# Substitutions in a minibinder against a bacterial methyltransferase

The target, a putative bacterial 3-demethylubiquinone-9 3-methyltransferase: MGDWHGFDRDGYPSLTLQETHVSHKNTICLWYEGGAVDAATFYAGILPDSAVGAVLRAPGDYPDGKQGDVLTVEFTVAGIPCLGLNGGPHFKHNESFSFQIATDDQAETDRLWNAIVGNGGQESVCGWCKDRWGISWQITPRALTAAICDPDRAAAKRAFDAMMTMKKIDIAAIEAARLGRDRSPS

The starting design, a 94-residue minibinder: ARPEFKDPEAARKLSRWHVKQIEKQMRKVREAKEAGDEEALEIARANLYAKVEGAKLSMTESQAAKVQRVYELFDAGEIDDEEAGRRARRIADE

The site includes a helical stretch of the target around Thr41, Ala44 and Gly45, a loop from Leu47 to Ser50, and a strand from Ala51 to Ala54. Another helical stretch contributes Ala107, Glu108, Arg111 and Asn114. At the start, the binder's first helix meets target Pro48 and Arg111, while its second lies along the region from Thr41 to Gly53.

All structures and effects described here come from computation, and none has been measured in an experiment. Each step alters the best design so far, called the parent, and is compared with it.

## Step 1

Q: What happens when binder Ser58, in the second helix, changes to Asp?

A: The substitution is expected to enhance affinity. Serine only grazes target Arg111, whereas aspartate rests against it and forms a salt bridge. Pairing a negative carboxylate with the positive arginine is the likely source of the gain. Asp58 is carried forward.

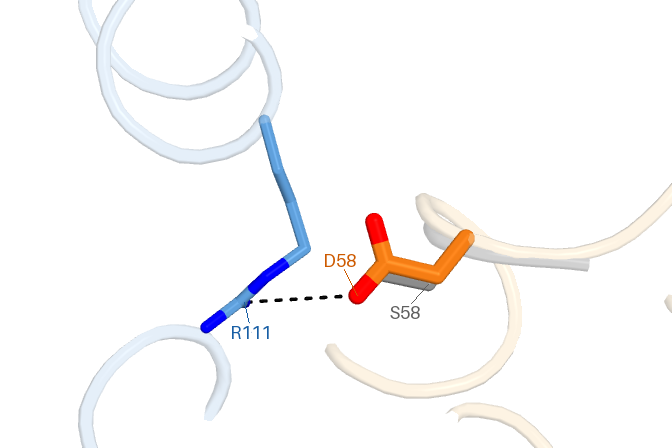
Ser58 to Asp beside target Arg111, with the old side chain in gray, the new one in orange and the target's residues in blue. Dashes in these pictures mark polar contacts in a single prediction; a bond that most other predictions lack is treated as absent in the text.

## Step 2

Q: How does Asn47 to Val, in the binder's second helix, affect the design?

A: A large loss of affinity is predicted. Asn47 lies against target Ala51 and Val52 and hydrogen-bonds to the Val52 backbone. Valine's side chain cannot make that bond, a plausible cause, although the variant has no reliable modelled placement to inspect. Asn47 stays.

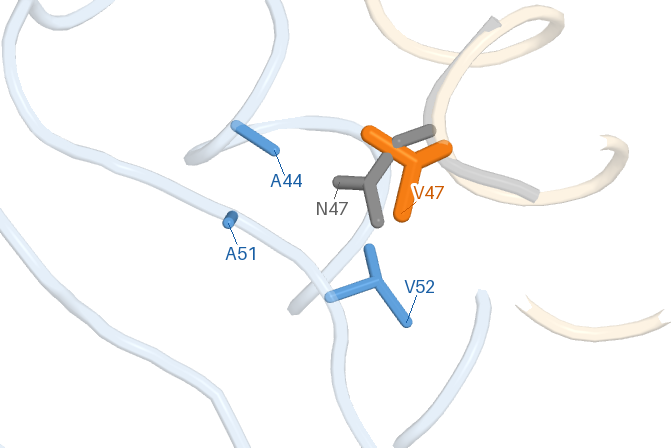
Asn47 to Val, laid onto the parent's pose, with target Ala44, Ala51 and Val52.

## Step 3

Q: What follows from combining Arg2 to Glu, in the binder's opening loop, with Lys51 to Tyr and Asp58 to Asn in its second helix?

A: Together they are expected to reduce affinity sharply. Lys51 hydrogen-bonds to the backbone of target Ala44 and Ser50; tyrosine keeps the Ser50 bond but merely leans on Ala44. Neutral Asn58 trades the salt bridge with target Arg111 for a hydrogen bond, and position 2 has no lasting contact either way.

The binder shifts, its Glu42 gaining a salt bridge to target Arg57 and its Asn47 leaving target Ala51. Either helix substitution could be responsible, and the parent is kept.

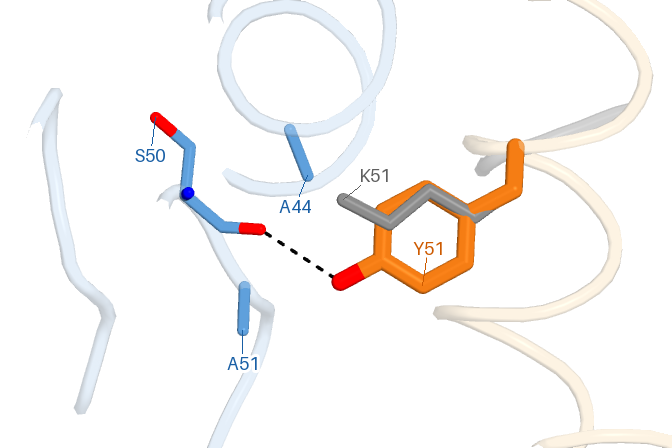
Lys51 to Tyr with target Ala44, Ser50 and Ala51.

## Step 4

Q: What is the effect of Lys24 to Ala in the binder's first helix?

A: Predicted affinity is essentially unchanged. Neither residue engages the target consistently, so removing the long, charged side chain appears to cost the interface little. The substitution is not adopted.

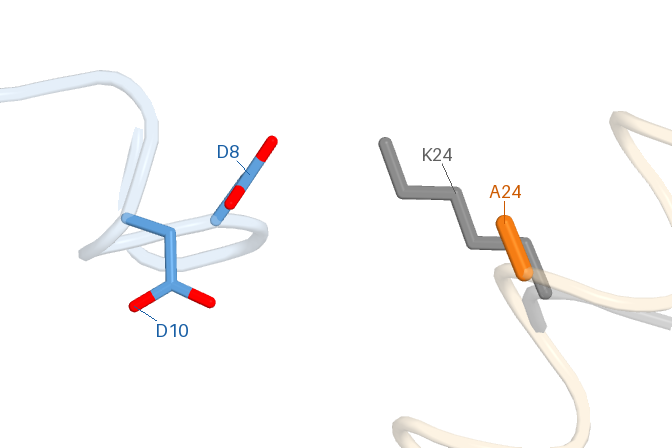
Lys24 to Ala with target Asp8 and Asp10.

## Step 5

Q: How does the binder fare with Lys28 to Arg in its first helix, plus Glu39 to Leu and Ala50 to Arg in its second?

A: Affinity is expected to fall steeply, and no dependable bound arrangement emerges. In the parent, Lys28 has no stable contact, Glu39 just brushes target Ala54, and Ala50 nestles against target Thr41 and Ala44. Crowding by the long Arg50 is the leading suspect, though it is not tested alone. All three are dropped.

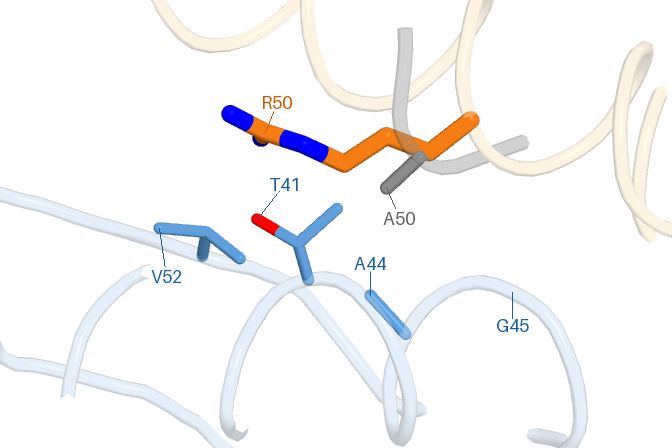
Ala50 to Arg with target Thr41, Ala44, Gly45 and Val52.

## Step 6

Q: What comes of Gln25 to Lys and Lys28 to His in the binder's first helix, with Glu42 to Asp in its second?

A: This set is expected to reduce affinity. None of these positions holds a contact with the target before or after, so the contacts do not explain the loss. The parent stands.

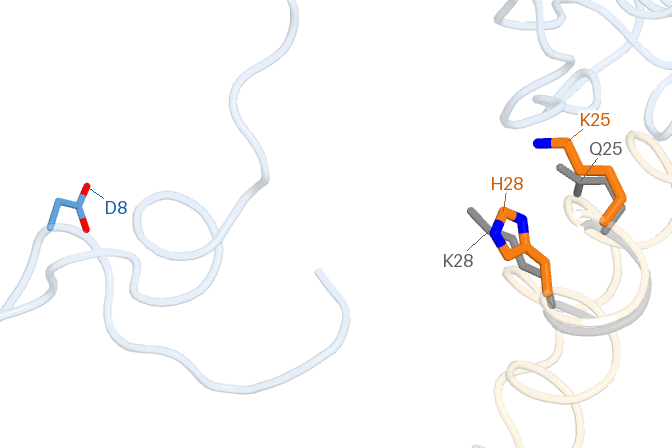
Lys28 to His and Gln25 to Lys with target Asp8.

## Step 7

Q: What if binder Gly54, in the second helix, changes to His?

A: Modelled affinity drops greatly. Gly54 only skims target Gly45. His54 presses against Gly45 and Pro48, and its backbone hydrogen-bonds to that of Gly45. The binder also moves: its Glu42 pairs with target Arg57 and its Glu53 meets target Gly45, but its Leu14, Trp17 and Ile43 lose target Arg111, Pro48 and Ala54, respectively.

Glycine probably allows a close approach that a bulky ring prevents, so the new contacts come at the expense of existing ones. Gly54 is retained.

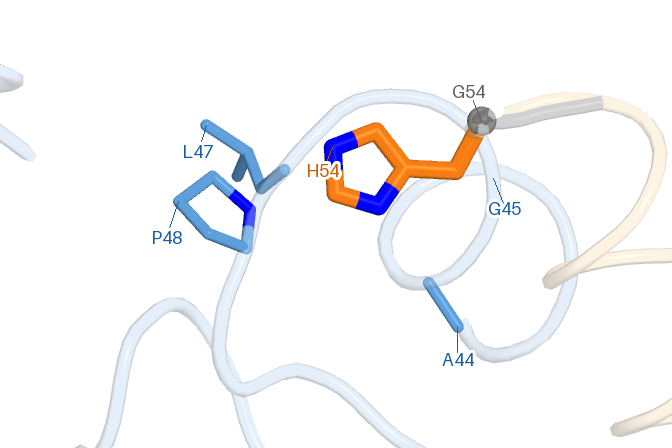
Gly54 to His, with the parent laid onto the new pose, beside target Ala44, Gly45, Leu47 and Pro48.

## Step 8

Q: What results from Glu4 to Tyr in the binder's opening loop, together with Ile43 to Gln and Lys51 to Ser in its second helix?

A: The combination is expected to reduce affinity substantially. Tyr4 gains contact with target Arg111, and Gln43 covers target Gly53 and Ala54 as isoleucine does. Ser51, however, loses lysine's hydrogen bonds to the backbone of target Ala44 and Ser50. Serine is probably too short to reach, although the other substitutions may share the blame. None is kept.

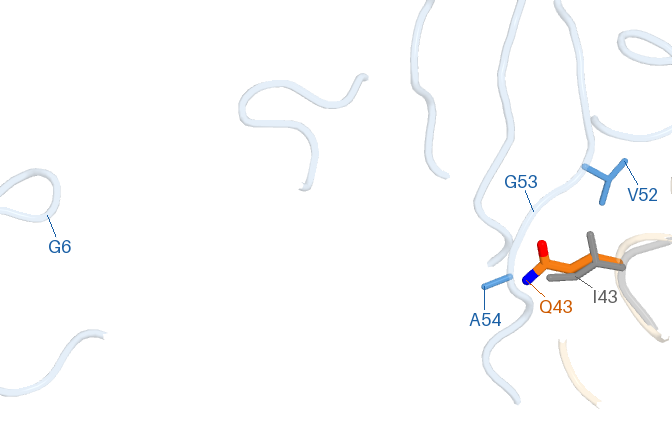
Ile43 to Gln with target Gly6, Val52, Gly53 and Ala54.

## Step 9

Q: What does Ala50 to Ile, in the binder's second helix, do?

A: It is predicted to reduce affinity severely, leaving the binder without a convincing position on the target. Alanine's methyl group fits against target Thr41 and Ala44. Isoleucine is also nonpolar but is larger and branched, which suggests that space is the constraint here. Ala50 remains.

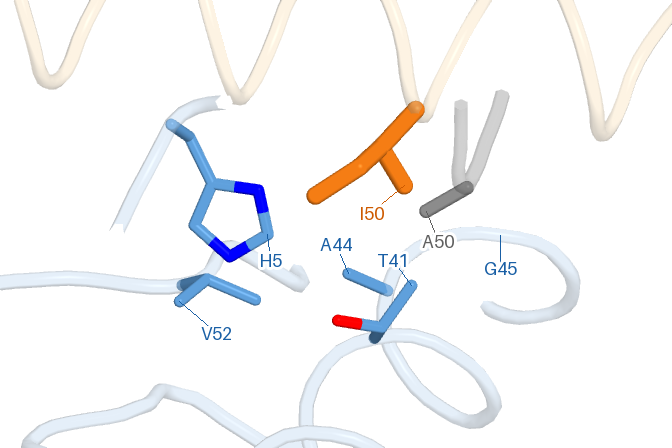
Ala50 to Ile with target His5, Thr41, Ala44, Gly45 and Val52.

## Step 10

Q: How does the design respond to Leu14 to Trp in the binder's first helix?

A: Enhanced affinity is expected. Leucine touches target Arg111, while tryptophan spans both Glu108 and Arg111. A broad aromatic ring can cover the long side chains of these charged residues, which may explain the benefit.

As the pose adjusts, binder Pro3 reaches target Asn114 and binder Trp17 reaches target Leu47, while binder Ile43 and Ala46 give up target Ala54 and Val52, respectively. Trp14 joins Asp58 in the new parent.

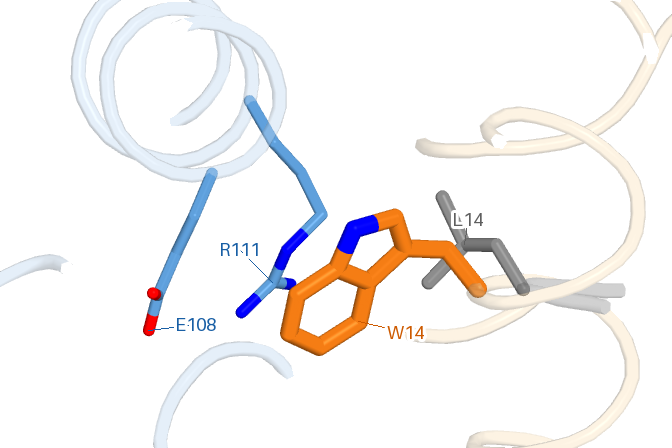
Leu14 to Trp with target Glu108 and Arg111.

## Step 11

Q: What is the consequence of Asp58 to Pro in the binder's second helix?

A: Predicted affinity declines. The packing and salt bridge with target Arg111 disappear, and binder Trp17 slips off target Leu47. Proline has no charge to offer the arginine and may also distort the helix. Asp58 is kept.

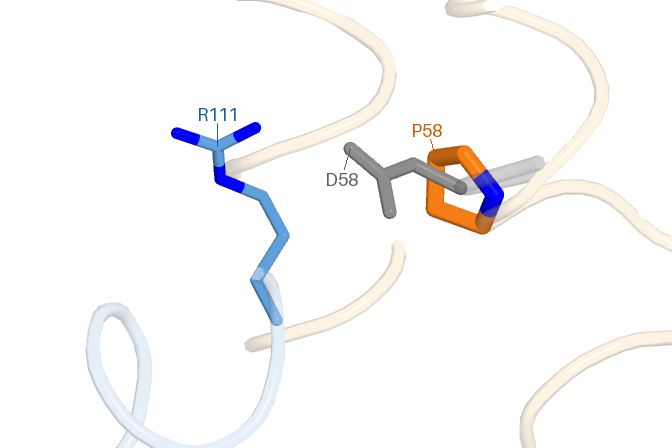
Asp58 to Pro with target Arg111.

## Step 12

Q: What happens with Asn47 to Trp in the binder's second helix?

A: This is expected to reduce affinity greatly, and the complex cannot be modelled with confidence. The large ring probably cannot reproduce asparagine's fit against target Ala51 and Val52 or its bond to the Val52 backbone. Taken with valine in step 2, this points to a need for a compact polar group. The parent is unchanged.

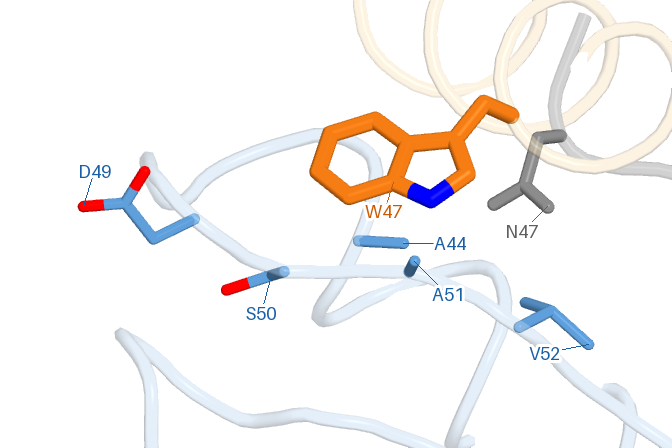
Asn47 to Trp with target Ala44, Asp49, Ser50, Ala51 and Val52.

## Step 13

Q: How do Ala1 to Glu at the binder's N-terminus, Gln25 to Asp in its first helix and Tyr49 to Phe in its second act together?

A: They leave expected affinity about where it is. Phe49 sits against target Thr41 as tyrosine does, suggesting that the hydroxyl is dispensable. Glu1 loses alanine's faint contacts with target Asn114, Gly118 and Asn119, and position 25 stays unengaged.

In the shifted pose, binder Pro3 leaves target Asn114, and binder Lys51 exchanges its hydrogen bond to target Ala44 for simple packing. The set is not carried forward.

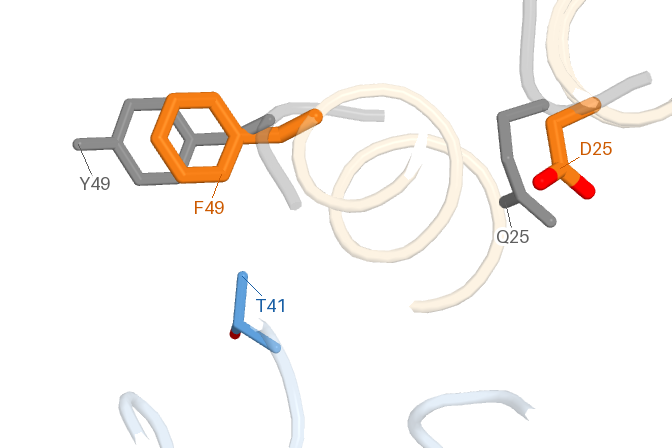
Tyr49 to Phe and Gln25 to Asp with target Thr41.

## Step 14

Q: What follows from Phe5 to Tyr in the binder's opening loop, His18 to Ser in its first helix and Lys51 to Arg in its second?

A: The trio is expected to enhance affinity. Arg51 keeps lysine's hydrogen bonds to the backbone of target Ala44 and Ser50 and extends them to Gly45 and Leu47. Its wide guanidinium group suits the carbonyl oxygens exposed where a helix ends in a loop. Tyr5 settles against target Ala107, which phenylalanine only grazes. Ser18 loses histidine's light touch on target Gly45 but still brushes Arg111.

Elsewhere, binder Ala1 gains a backbone hydrogen bond to target Asn114, and binder Pro3 and Trp17 meet target Asp110 and Arg111, respectively. Arg51 may well contribute, but no substitution is isolated here. All three enter the parent.

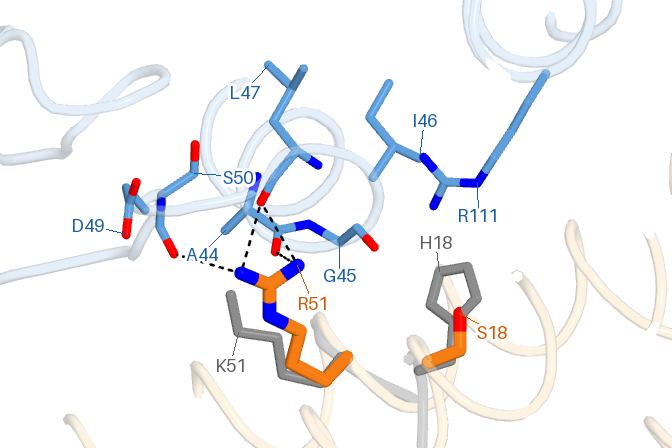
Lys51 to Arg and His18 to Ser with target Ala44, Gly45, Leu47, Ser50 and Arg111.

## Step 15

Q: What is the effect of Ala50 to His in the binder's second helix?

A: A steep reduction in affinity is predicted. Histidine still contacts target Thr41 but swaps Ala44 for Val52. Binder Ile43 and Tyr49 come away from target Gly53 and Thr41, and binder Arg51 loses its bond to target Gly45. The ring seems to wedge the surfaces apart, consistent with the results for arginine and isoleucine here. Ala50 stays.

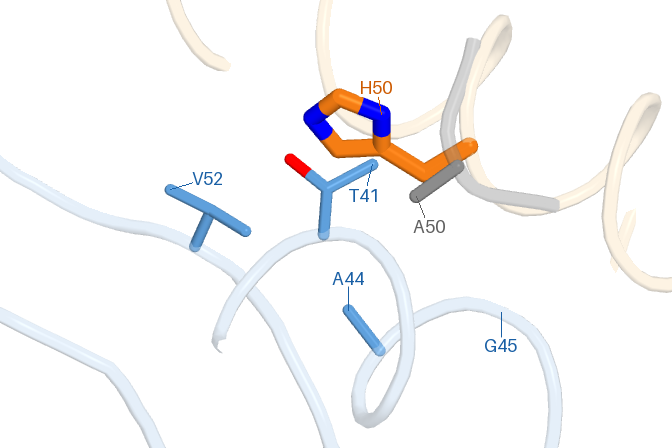
Ala50 to His with target Thr41, Ala44, Gly45 and Val52.

## Step 16

Q: What if binder Trp14, in the first helix, changes to Asp?

A: The substitution is expected to reduce affinity. Aspartate touches target Ala107 and Arg111 but no longer Glu108, whose like charge may repel it. Binder Asp58 loses its salt bridge to target Arg111, binder Tyr5 leaves target Ala107, and binder Arg51 loses its bond to target Gly45. Another acid near Arg111 apparently cannot replace a broad packing surface. Trp14 is retained.

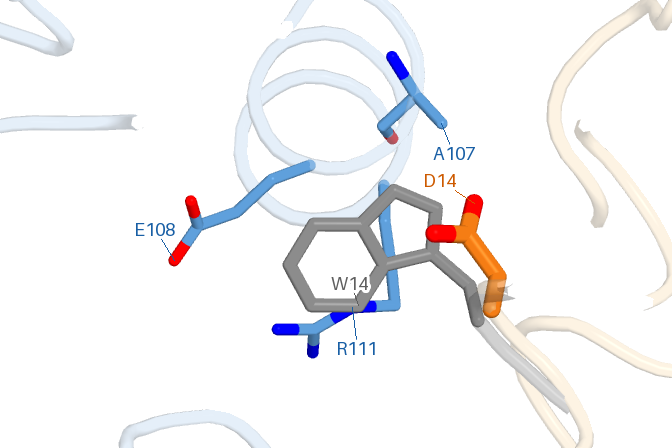
Trp14 to Asp, with the parent laid onto the new pose, beside target Ala107, Glu108 and Arg111.

## Step 17

Q: How does Trp14 to Tyr, in the binder's first helix, compare?

A: Little change in affinity is expected. Tyrosine preserves the contacts with target Glu108 and Arg111 and adds Ala107. Binder Lys13 loses a salt bridge with target Asp105, and binder Arg51 loses its bond to target Gly45. Either aromatic ring appears to serve, and the parent keeps Trp14.

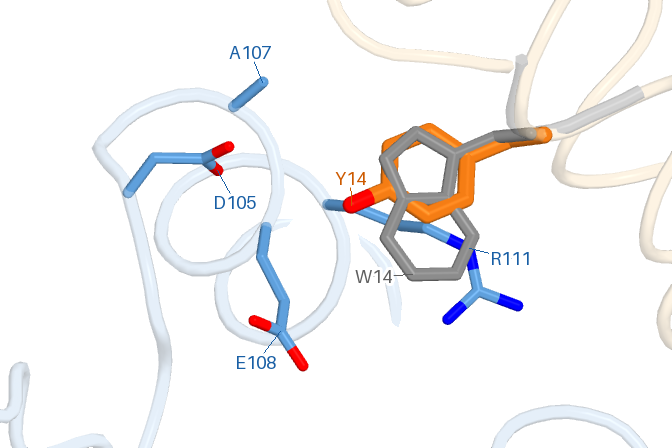
Trp14 to Tyr with target Asp105, Ala107, Glu108 and Arg111.

## The resulting design

The best design is the one from step 14: ARPEYKDPEAARKWSRWSVKQIEKQMRKVREAKEAGDEEALEIARANLYARVEGAKLDMTESQAAKVQRVYELFDAGEIDDEEAGRRARRIADE

It carries Phe5 to Tyr, Leu14 to Trp, His18 to Ser, Lys51 to Arg and Ser58 to Asp. Its interface is modelled with confidence, and its expected affinity is greatly enhanced over the start.

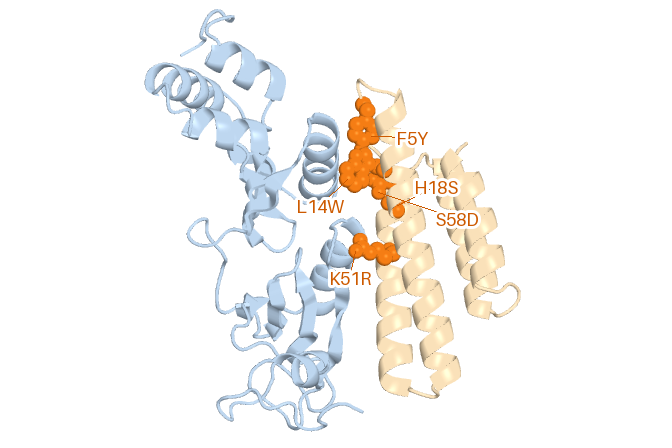
The final complex, with the target in pale blue, the binder in pale orange and side chains that differ from the start as orange spheres.

## What this target wants from a binder

Around target Arg111, the predictions favor aspartate at binder position 58 for a salt bridge, and tryptophan or tyrosine at position 14 to cover target Glu108 and Arg111. Binder Trp17 links this patch to target Leu47 and Pro48. Binder Ala1, Pro3, Tyr5 and Lys13 add nearby contacts, though their individual value is untested.

From target Thr41 to Gly53, the predictions favor a close fit and hydrogen bonds to exposed backbone. On the binder, that means asparagine at 47, a long, positively charged donor such as arginine or lysine at 51, alanine at 50 and glycine at 54, with Ile43 and an aromatic ring at 49 packing alongside.

They argue against added bulk at binder positions 50 and 54, hydrophobic replacements at 47, an acid at 14, and giving up the charge at 51 or 58. New contacts alone are a poor guide to predicted affinity when they displace those already holding the helices against the target.